Researcher: The target is a calcium-binding protein from unclassified Cyanobacteriota, possibly a single domain of it: MTHEKVFGTSGDDFQVYLRDNTYLGYGLAGNDVITGNTANDVINGSVGNDSLGGRGGNDFLMGKNGNDVLFGNDGSDYLDGGAGNDYLDGFAYGVNSNADQFDTLIGGTGADTFVLGGLGSVYYRGAGYAVIKDWSAASSDSILVAGDYNLYSQLNLNYNVGTSALDTGIYYGGDLIAIVQDVSAVTLTPTF

The starting minibinder is: DKKIEKDKKEVYRLKNKILEFNKKHGIDMDEDDVDEIIKVVVYRGTKVLKQILKYQKVDKKTAKELIKLYKKIKKVIKRLNKRLKKKQ

Here is the predicted structure of the unmutated complex.
Amino acid sequence: MTHEKVFGTSGDDFQVYLRDNTYLGYGLAGNDVITGNTANDVINGSVGNDSLGGRGGNDFLMGKNGNDVLFGNDGSDYLDGGAGNDYLDGFAYGVNSNADQFDTLIGGTGADTFVLGGLGSVYYRGAGYAVIKDWSAASSDSILVAGDYNLYSQLNLNYNVGTSALDTGIYYGGDLIAIVQDVSAVTLTPTF
Amino acid sequence: DKKIEKDKKEVYRLKNKILEFNKKHGIDMDEDDVDEIIKVVVYRGTKVLKQILKYQKVDKKTAKELIKLYKKIKKVIKRLNKRLKKKQ
């Protein structure tokens, strides 16, 4: 696998990865906007309030320090907010997108937002799902859900996504859309 | 609830206006880009949108009009989200 390394500056950067190469990108300091391509990219926001987009492919997005916005989009992505109050949206309806998506979402420290739906759409319908590794009420984390709130249910099982502790499965009308690791219940916040 | 449904329809109407605006002015943002930018604008404001428009060299007047559309859709979504939270 060939990676093209891209470094930003200490200021606010805008980077768009246009070539069909795998990228390893670093925003460095500043409030950066970094957008990947269709390949499997690794994007590091570093310090600052960054906006990271993976686009297509199976991407690895790290917000690091600051209040970051991470969009995995198409593919099965790994999103790590890091420190700060982060917004993690792993899913997208891309141009080819009803393929099953399996995203991993890590909020890190701070009050983080995990997005399981938006703009009128319930994410992960079908066989795909998100794994939320570290949601915590103590951290004031939020899970945003769309659609008909009354169709959501929770089930405690060992989904084999972490320790032997039970996890919470989040279902929409019988579809598993997310697994929240090592917790017995979560609060779901309705959103558009 | 009739007000919730009206606001949902207004969001879709405004999104369609943004998509048509992009097409008319040659702004390189497809539906997925627009959805992403709407979410960013709702969550943290218009700074990212302004950076994108500068990168694409969109003229000042055109950029201001597009930013107004995004601010309008943000207001509707924020009202809609407050109503949804109250209803739960």
């Amino acid at each position: 696998m060939t990676h093209e390394k891209v470094f930003g500056t200490s200021g606010d950067d805008f980077q768009v990865y246009l070539r069909d190469n795998t990228y390893l990108g670093y925003g460095l300091a500043g409030n950066d906007v970094i957008t990947g391509n269709t390949a499997n990219d690794v994007i590091n926001g570093s310090v600052g309030n960054d906006s990271l987009g993976g686009r297509g492919g199976n991407d690895f997005l790290m917000g690091k320090n600051g209040n970051d916005v991470l969009f995995g989009n198409d593919g099965s992505d790994y999103l790590d907010g890091g420190a700060g109050n982060d917004y993690l949206d792993g899913f997208a309806y891309g141009v080819n997108s009803n393929a099953d998506q399996f995203d991993t979402l890590i909020g890190g420290t701070g009050a983080d937002t995990f997005v399981l739906g938006g703009l009128g759409s319930v994410y992960y319908r079908g066989a795909g799902y998100a794994v939320i590794k570290d949601w915590s009420a103590a951290s004031s984390d939020s899970i945003l859900v769309a659609g008909d709130y009354n169709l959501y249910s929770q089930l405690n099982l060992n989904y084999n996504v972490g320790t032997s502790a039970l996890d919470t499965g989040i279902y929409y009308g019988g579809d598993l859309i997310a697994i929240v690791q090592d917790v017995s219940a979560v609060t779901l916040t309705p959103t558009f | 609830d009739k007000k919730i449904e009206k606001d949902k329809k207004e969001v879709y109407r405004l999104k369609n206006k943004i998509l048509e605006f992009n097409k008319k002015h040659g702004i390189d943002m497809d539906e997925d880009d627009v959805d992403e930018i709407i979410k960013v604008v709702v969550y943290r404001g218009t700074k990212v949108l302004k950076q994108i428009l500068k990168y694409q060299k969109v003229d000042k007047k055109t950029a201001k009009e597009l930013i107004k559309l995004y601010k309008k859709i943000k207001k509707v979504i924020k009202r809609l989200n407050k109503r949804l939270k109250k209803k739960q």

Modeller: None of these binders has been made or tested; the structures and binding effects are all predictions.

Researcher: Is the K8S+L84I design predicted to be a stronger binder?

Modeller: No, it should bind about as well, so the starting design remains the template. Binder S8 rests against target F192, as the lysine does. In helix 4, I84 keeps leucine's contacts with target T191 and F192 and also reaches P190, without evident benefit.

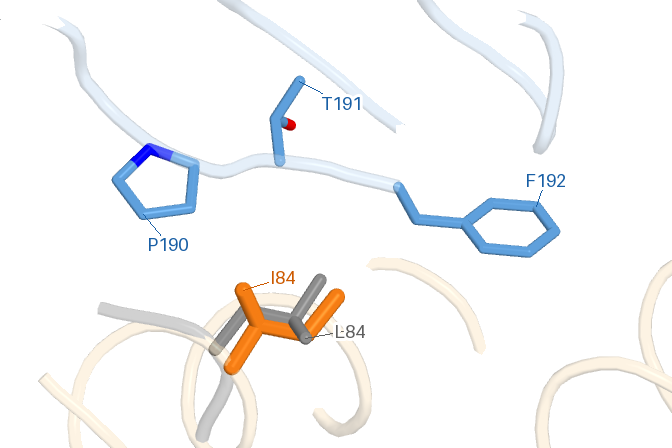
L84I beside target P190, T191 and F192, with the old side chain gray, the new one orange and target residues blue. Only one of the repeated predictions is pictured each time, with dashes for its possible hydrogen bonds; the text follows the consensus of the predictions, so the two can differ.

Researcher: Does V40Q+K50E weaken or strengthen the modelled association?

Modeller: It strengthens it, and this becomes the template. In helix 2, valine lies against target F71. The longer, polar glutamine keeps that contact, reaches target V69 and hydrogen-bonds to target S51. Binder R44 also shifts a backbone hydrogen bond from target N49 to D50. Position 50 of the binder makes no lasting contact, so Q40 is the likelier contributor, though neither change appears alone.

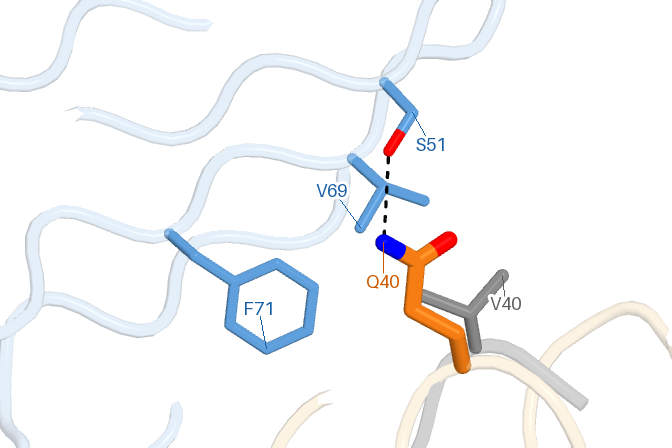
V40Q with target S51, V69 and F71.

Researcher: Does R44N+Q51Y make this a weaker binder in the predictions?

Modeller: Yes, weaker. From the loop after helix 2, R44 hydrogen-bonds to the backbone of target D50 and N67 and lies against V69. Asparagine, probably too short, loses those bonds and only grazes V69. Binder Y51 gains a firmer contact with target V33, but the pair is dropped.

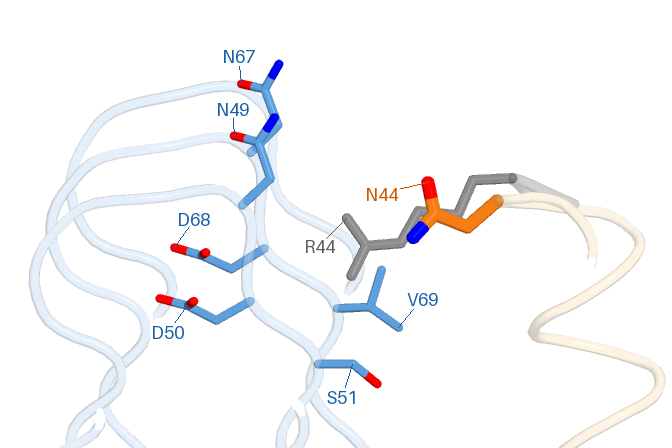
R44N with nearby target residues, including D50, N67 and V69.

Researcher: Is E36R+V42A expected to keep, gain or lose binding?

Modeller: It is likely to keep it, and the template stays. Binder R36 covers target F71 as glutamate does, but lacks the hydrogen bond to target N73. Apparently neither that bond nor the negative charge is essential. Binder position 42 has no steady contact either way.

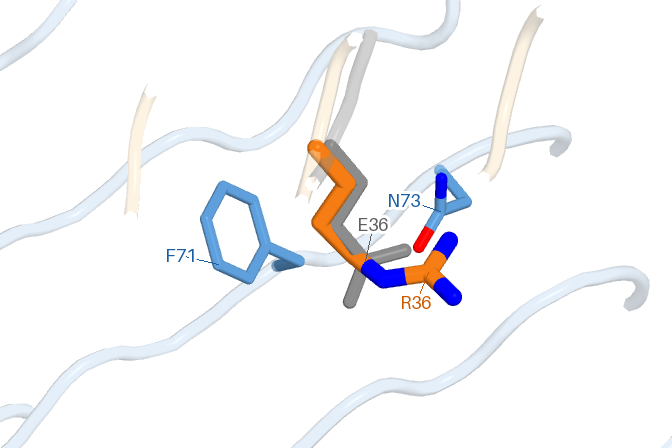
E36R with target F71 and N73.

Researcher: If we swap in D33E+Q51K, does the modelled binder hold on any differently?

Modeller: Yes, it holds on better, and both changes enter the template. In helix 3, Q51 merely brushes the target. Lysine forms a salt bridge with target D12, lies along F14 and hydrogen-bonds to the N31 backbone, using both its charged tip and its hydrocarbon stem. Binder E33 preserves the salt bridge to target R55, and binder D30 joins in. K51 plausibly drives the gain, but it isn't isolated.

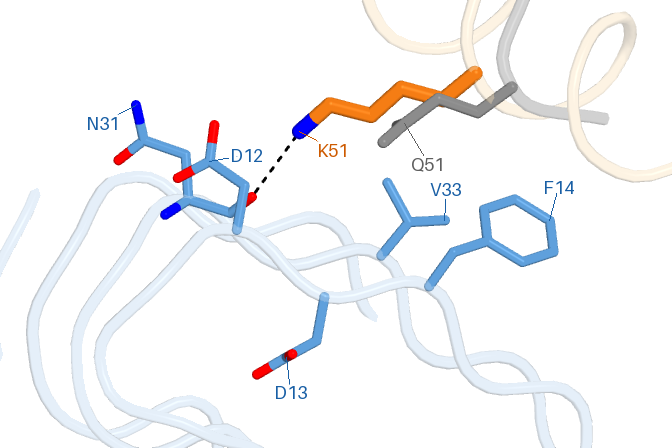
Q51K with target D12, D13, F14, N31 and V33.

Researcher: Is R44Q+Y55L a stronger binder by prediction?

Modeller: No, a far weaker one, so it is set aside. Binder Q44 hydrogen-bonds to target S51 but gives up arginine's backbone bonds. In helix 3, the Y55 ring rests on target F14 and V16, which the smaller leucine hardly reaches. Either loss could matter.

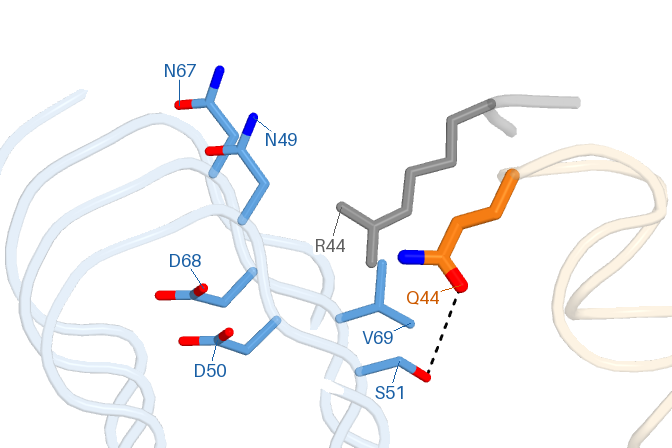
R44Q with nearby target residues, including D50, S51, N67 and V69.

Researcher: Does H25N+D35N weaken or strengthen the predicted association?

Modeller: It does neither, and the template stands. Binder position 25, in helix 1, makes no lasting target contact. In helix 2, N35 meets target L119 just as aspartate does, and a contact with leucine presumably has little use for a charge.

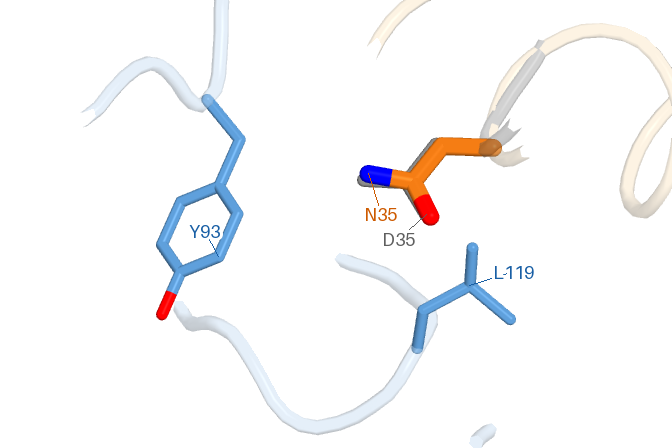
D35N with target Y93 and L119.

Researcher: Should D35N+V48L make it a weaker binder?

Modeller: Yes, far weaker in the prediction, so neither change is kept. Binder N35 touches target Y93 as well as L119, and L48 still meets target V33. However, binder D30, E36 and Q40 lose contacts with target R55, N73 and V69, respectively. Since the previous design tolerates D35N, suspicion falls on V48L: the extra bulk in helix 3 may disturb how the binder sits.

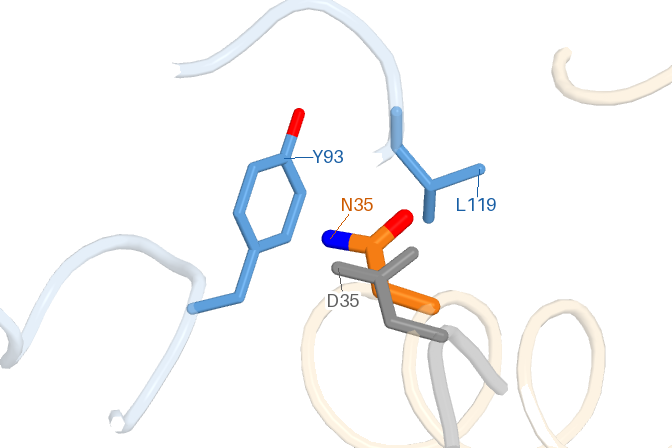
D35N with target Y93 and L119.

Researcher: Would you expect Q40H+K51F to keep, gain or lose binding?

Modeller: It is likely to lose a great deal, and we keep the template. Binder H40 retains glutamine's contacts, including the hydrogen bond to target S51. Binder F51 stays against target F14, but its nonpolar ring can neither pair with D12 nor hydrogen-bond to the N31 backbone. That seems the likelier cause.

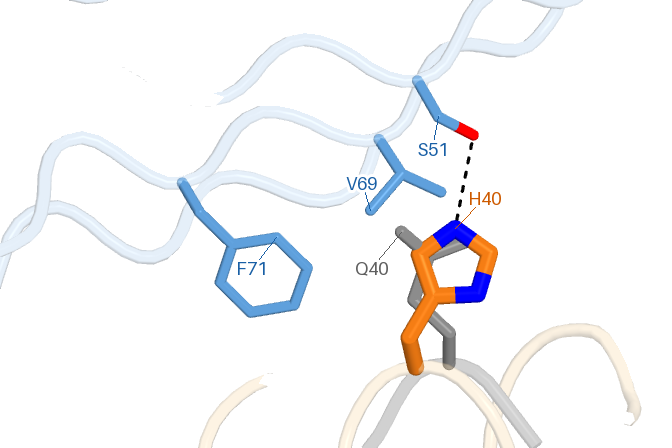
Q40H with target S51, V69 and F71.

Researcher: With K54D+I77L, is the predicted hold any different?

Modeller: Not really, so nothing carries forward. Binder position 54 has no steady contact with either charge. In helix 4, L77 settles against target L119 and F192, which isoleucine only skims, while binder D30 loses its salt bridge to target R55. The added hydrophobic contact brings no net gain.

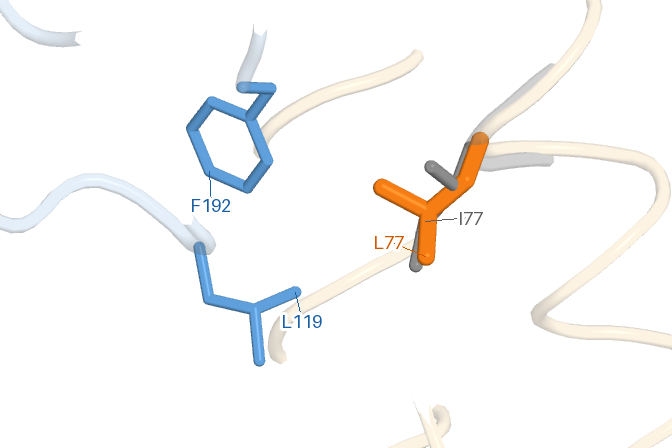
I77L with target L119 and F192.

Researcher: Is Y12R+D30A computed to bind more strongly?

Modeller: No, about as well, leaving the template as it is. Binder R12 gives up tyrosine's contact with target F192, and A30, in a loop, cannot form a salt bridge with target R55. Both contacts look dispensable, perhaps because other binder residues engage the same partners.

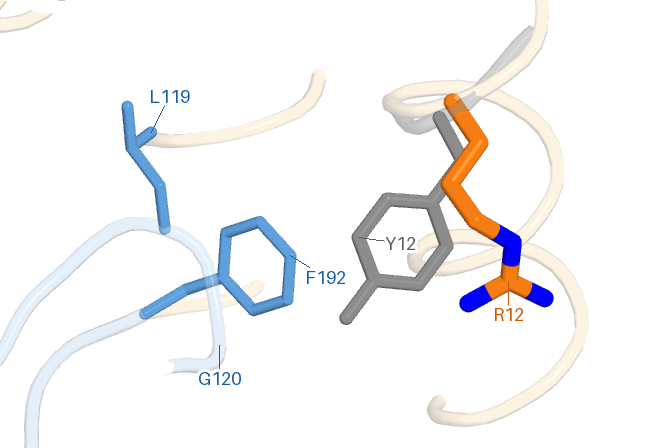
Y12R with target L119, G120 and F192.

Researcher: Does D30G+E36K weaken or strengthen the association in the model?

Modeller: Neither, so the template is unchanged. Binder K36 touches target F71 and N73 without glutamate's hydrogen bond, and binder D32 picks up target Y93. Target R55 loses its salt bridges to both binder positions 30 and 33, which suggests that pairing with it contributes little.

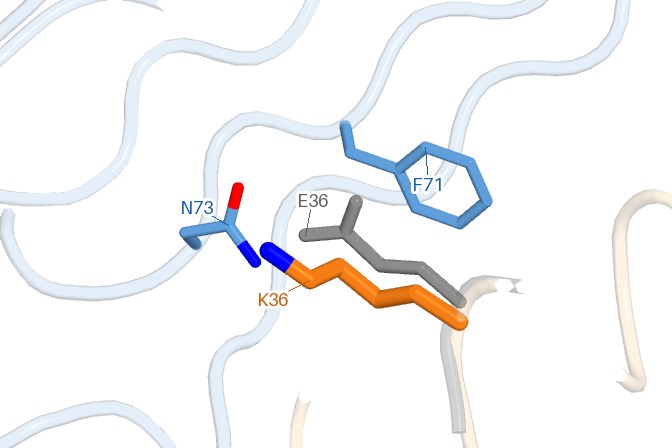
E36K with target F71 and N73.

Researcher: Is H25N+I52Q predicted to make a weaker binder?

Modeller: No, a stronger one, and it becomes the template. Binder N25 still has no steady contact, and Q52 in helix 3 lies against target F14 as isoleucine does. H25N makes no apparent difference alongside D35N, which points to I52Q, but the contacts don't explain the gain.

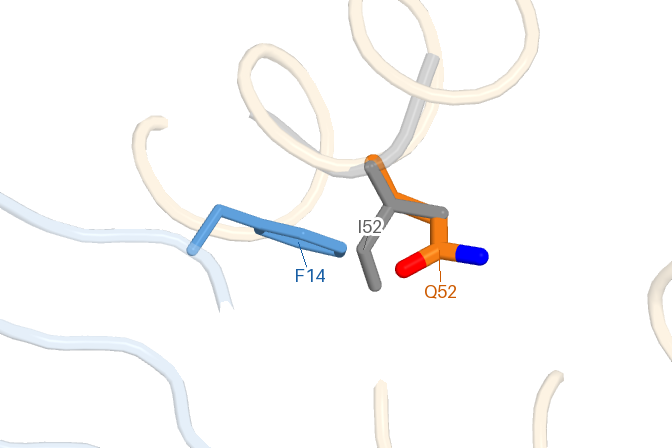
I52Q with target F14.

Researcher: Is Y43E+R44S expected to keep, gain or lose binding?

Modeller: It is likely to lose heavily, and is dropped. At the end of helix 2, Y43 spans target V69 and Y87. Glutamate keeps only Y87 and brings a negative charge to an aspartate-rich surface. Binder S44 loses the backbone bonds and scarcely reaches V69. Binder Q40 also leaves V69, and K51 loses its salt bridge to target D12, so the disruption appears to spread.

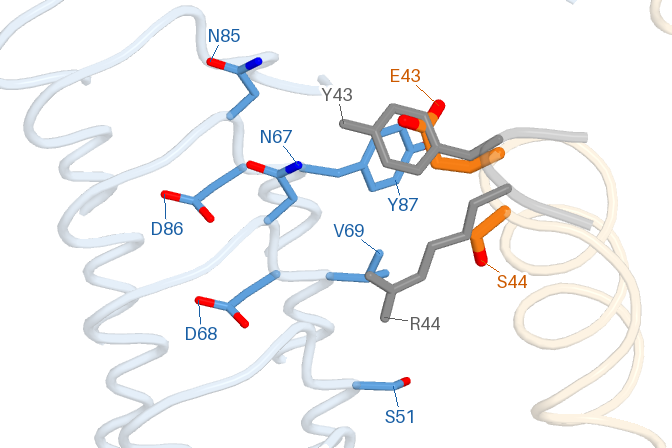
Y43E and R44S with nearby target residues, including N67, V69 and Y87.

Researcher: If we swap in K39L+R44K, does the modelled hold change?

Modeller: Yes, it loses much of its hold, so the template stays. In helix 2, leucine keeps K39's contacts with target F71 and L119 and adds Y93, but forfeits the salt bridge to D89 and the hydrogen bond to Y123. Binder K44 bonds to the backbone of target N67 but not D50, perhaps for lack of arginine's broad donor group. The bridge from binder K51 to target D12 goes too. The blame can't be divided between the changes.

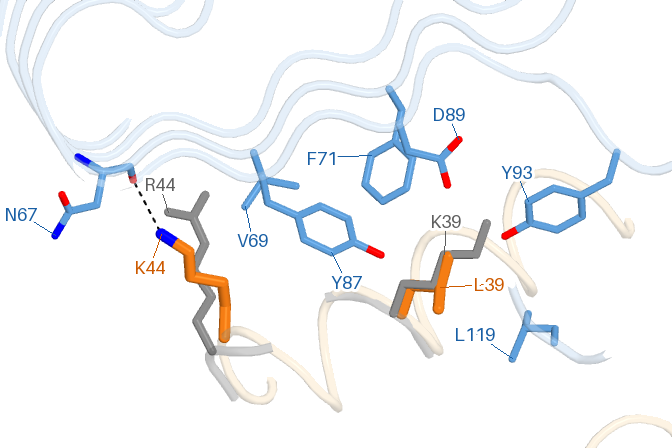
K39L and R44K with nearby target residues, including N67, V69, F71 and D89.

Researcher: Is Q52L+Q88P a stronger binder in the predictions?

Modeller: No, weaker, and it isn't kept. Binder L52 still meets target F14. At the binder's C-terminus, proline stays against target Y149 and P190 but loses glutamine's hydrogen bonds to Y149 and the L188 backbone. Those losses may explain it, as may returning position 52 to a hydrophobic residue.

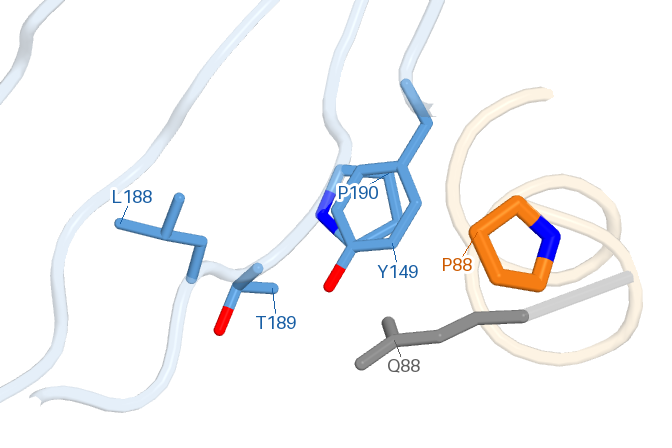
Q88P with target Y149, L188, T189 and P190.

Researcher: Does L80D+L84F weaken or strengthen the predicted association?

Modeller: It weakens it greatly, so the template stays. Both helix 4 leucines press against target F192. The short, charged D80 hardly touches that ring, and the bulkier F84 keeps only P190 and T191. Binder Q88 also loses target Y149. The fit around the target's C-terminus probably depends on one or both leucines.

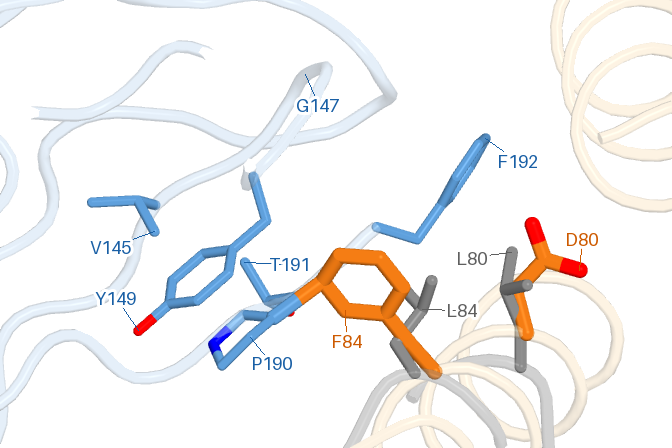
L80D and L84F with nearby target residues, including Y149, P190, T191 and F192.

Researcher: Which design is best overall?

Modeller: The template carrying H25N+D33E+V40Q+K50E+Q51K+I52Q. It is predicted to bind far better than the start, with a confidently modelled interface: DKKIEKDKKEVYRLKNKILEFNKKNGIDMDEDEVDEIIKQVVYRGTKVLEKQLKYQKVDKKTAKELIKLYKKIKKVIKRLNKRLKKKQ

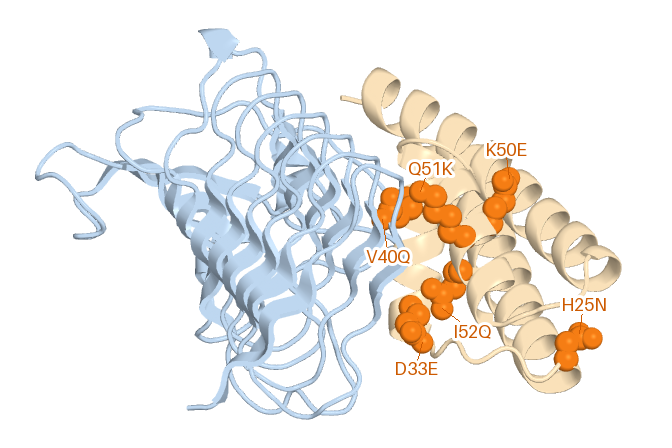
The final complex, with the target pale blue, the binder pale orange and side chains that differ from the start as orange spheres.

Researcher: What does this target want from a binder?

Modeller: The predictions favor long side chains that lie across its exposed hydrophobic residues and end in a polar contact. Binder K39 reaches target D89 and Y123, Q40 reaches S51, R44 reaches the D50 and N67 backbone, and K51 reaches D12. They also favor aromatic rings at binder 43 and 55, over target V69 and F14, a compact valine at 48, leucines at 80 and 84 against target F192, and glutamines at 52 and 88. Binder positions 8, 12, 30, 35 and 36 look more forgiving.

Because the changes come in pairs, these preferences are inferences. The predictions argue against replacing R44, trading K39 or K51 for purely hydrophobic residues, enlarging V48, or putting acidic residues at 43 or 80.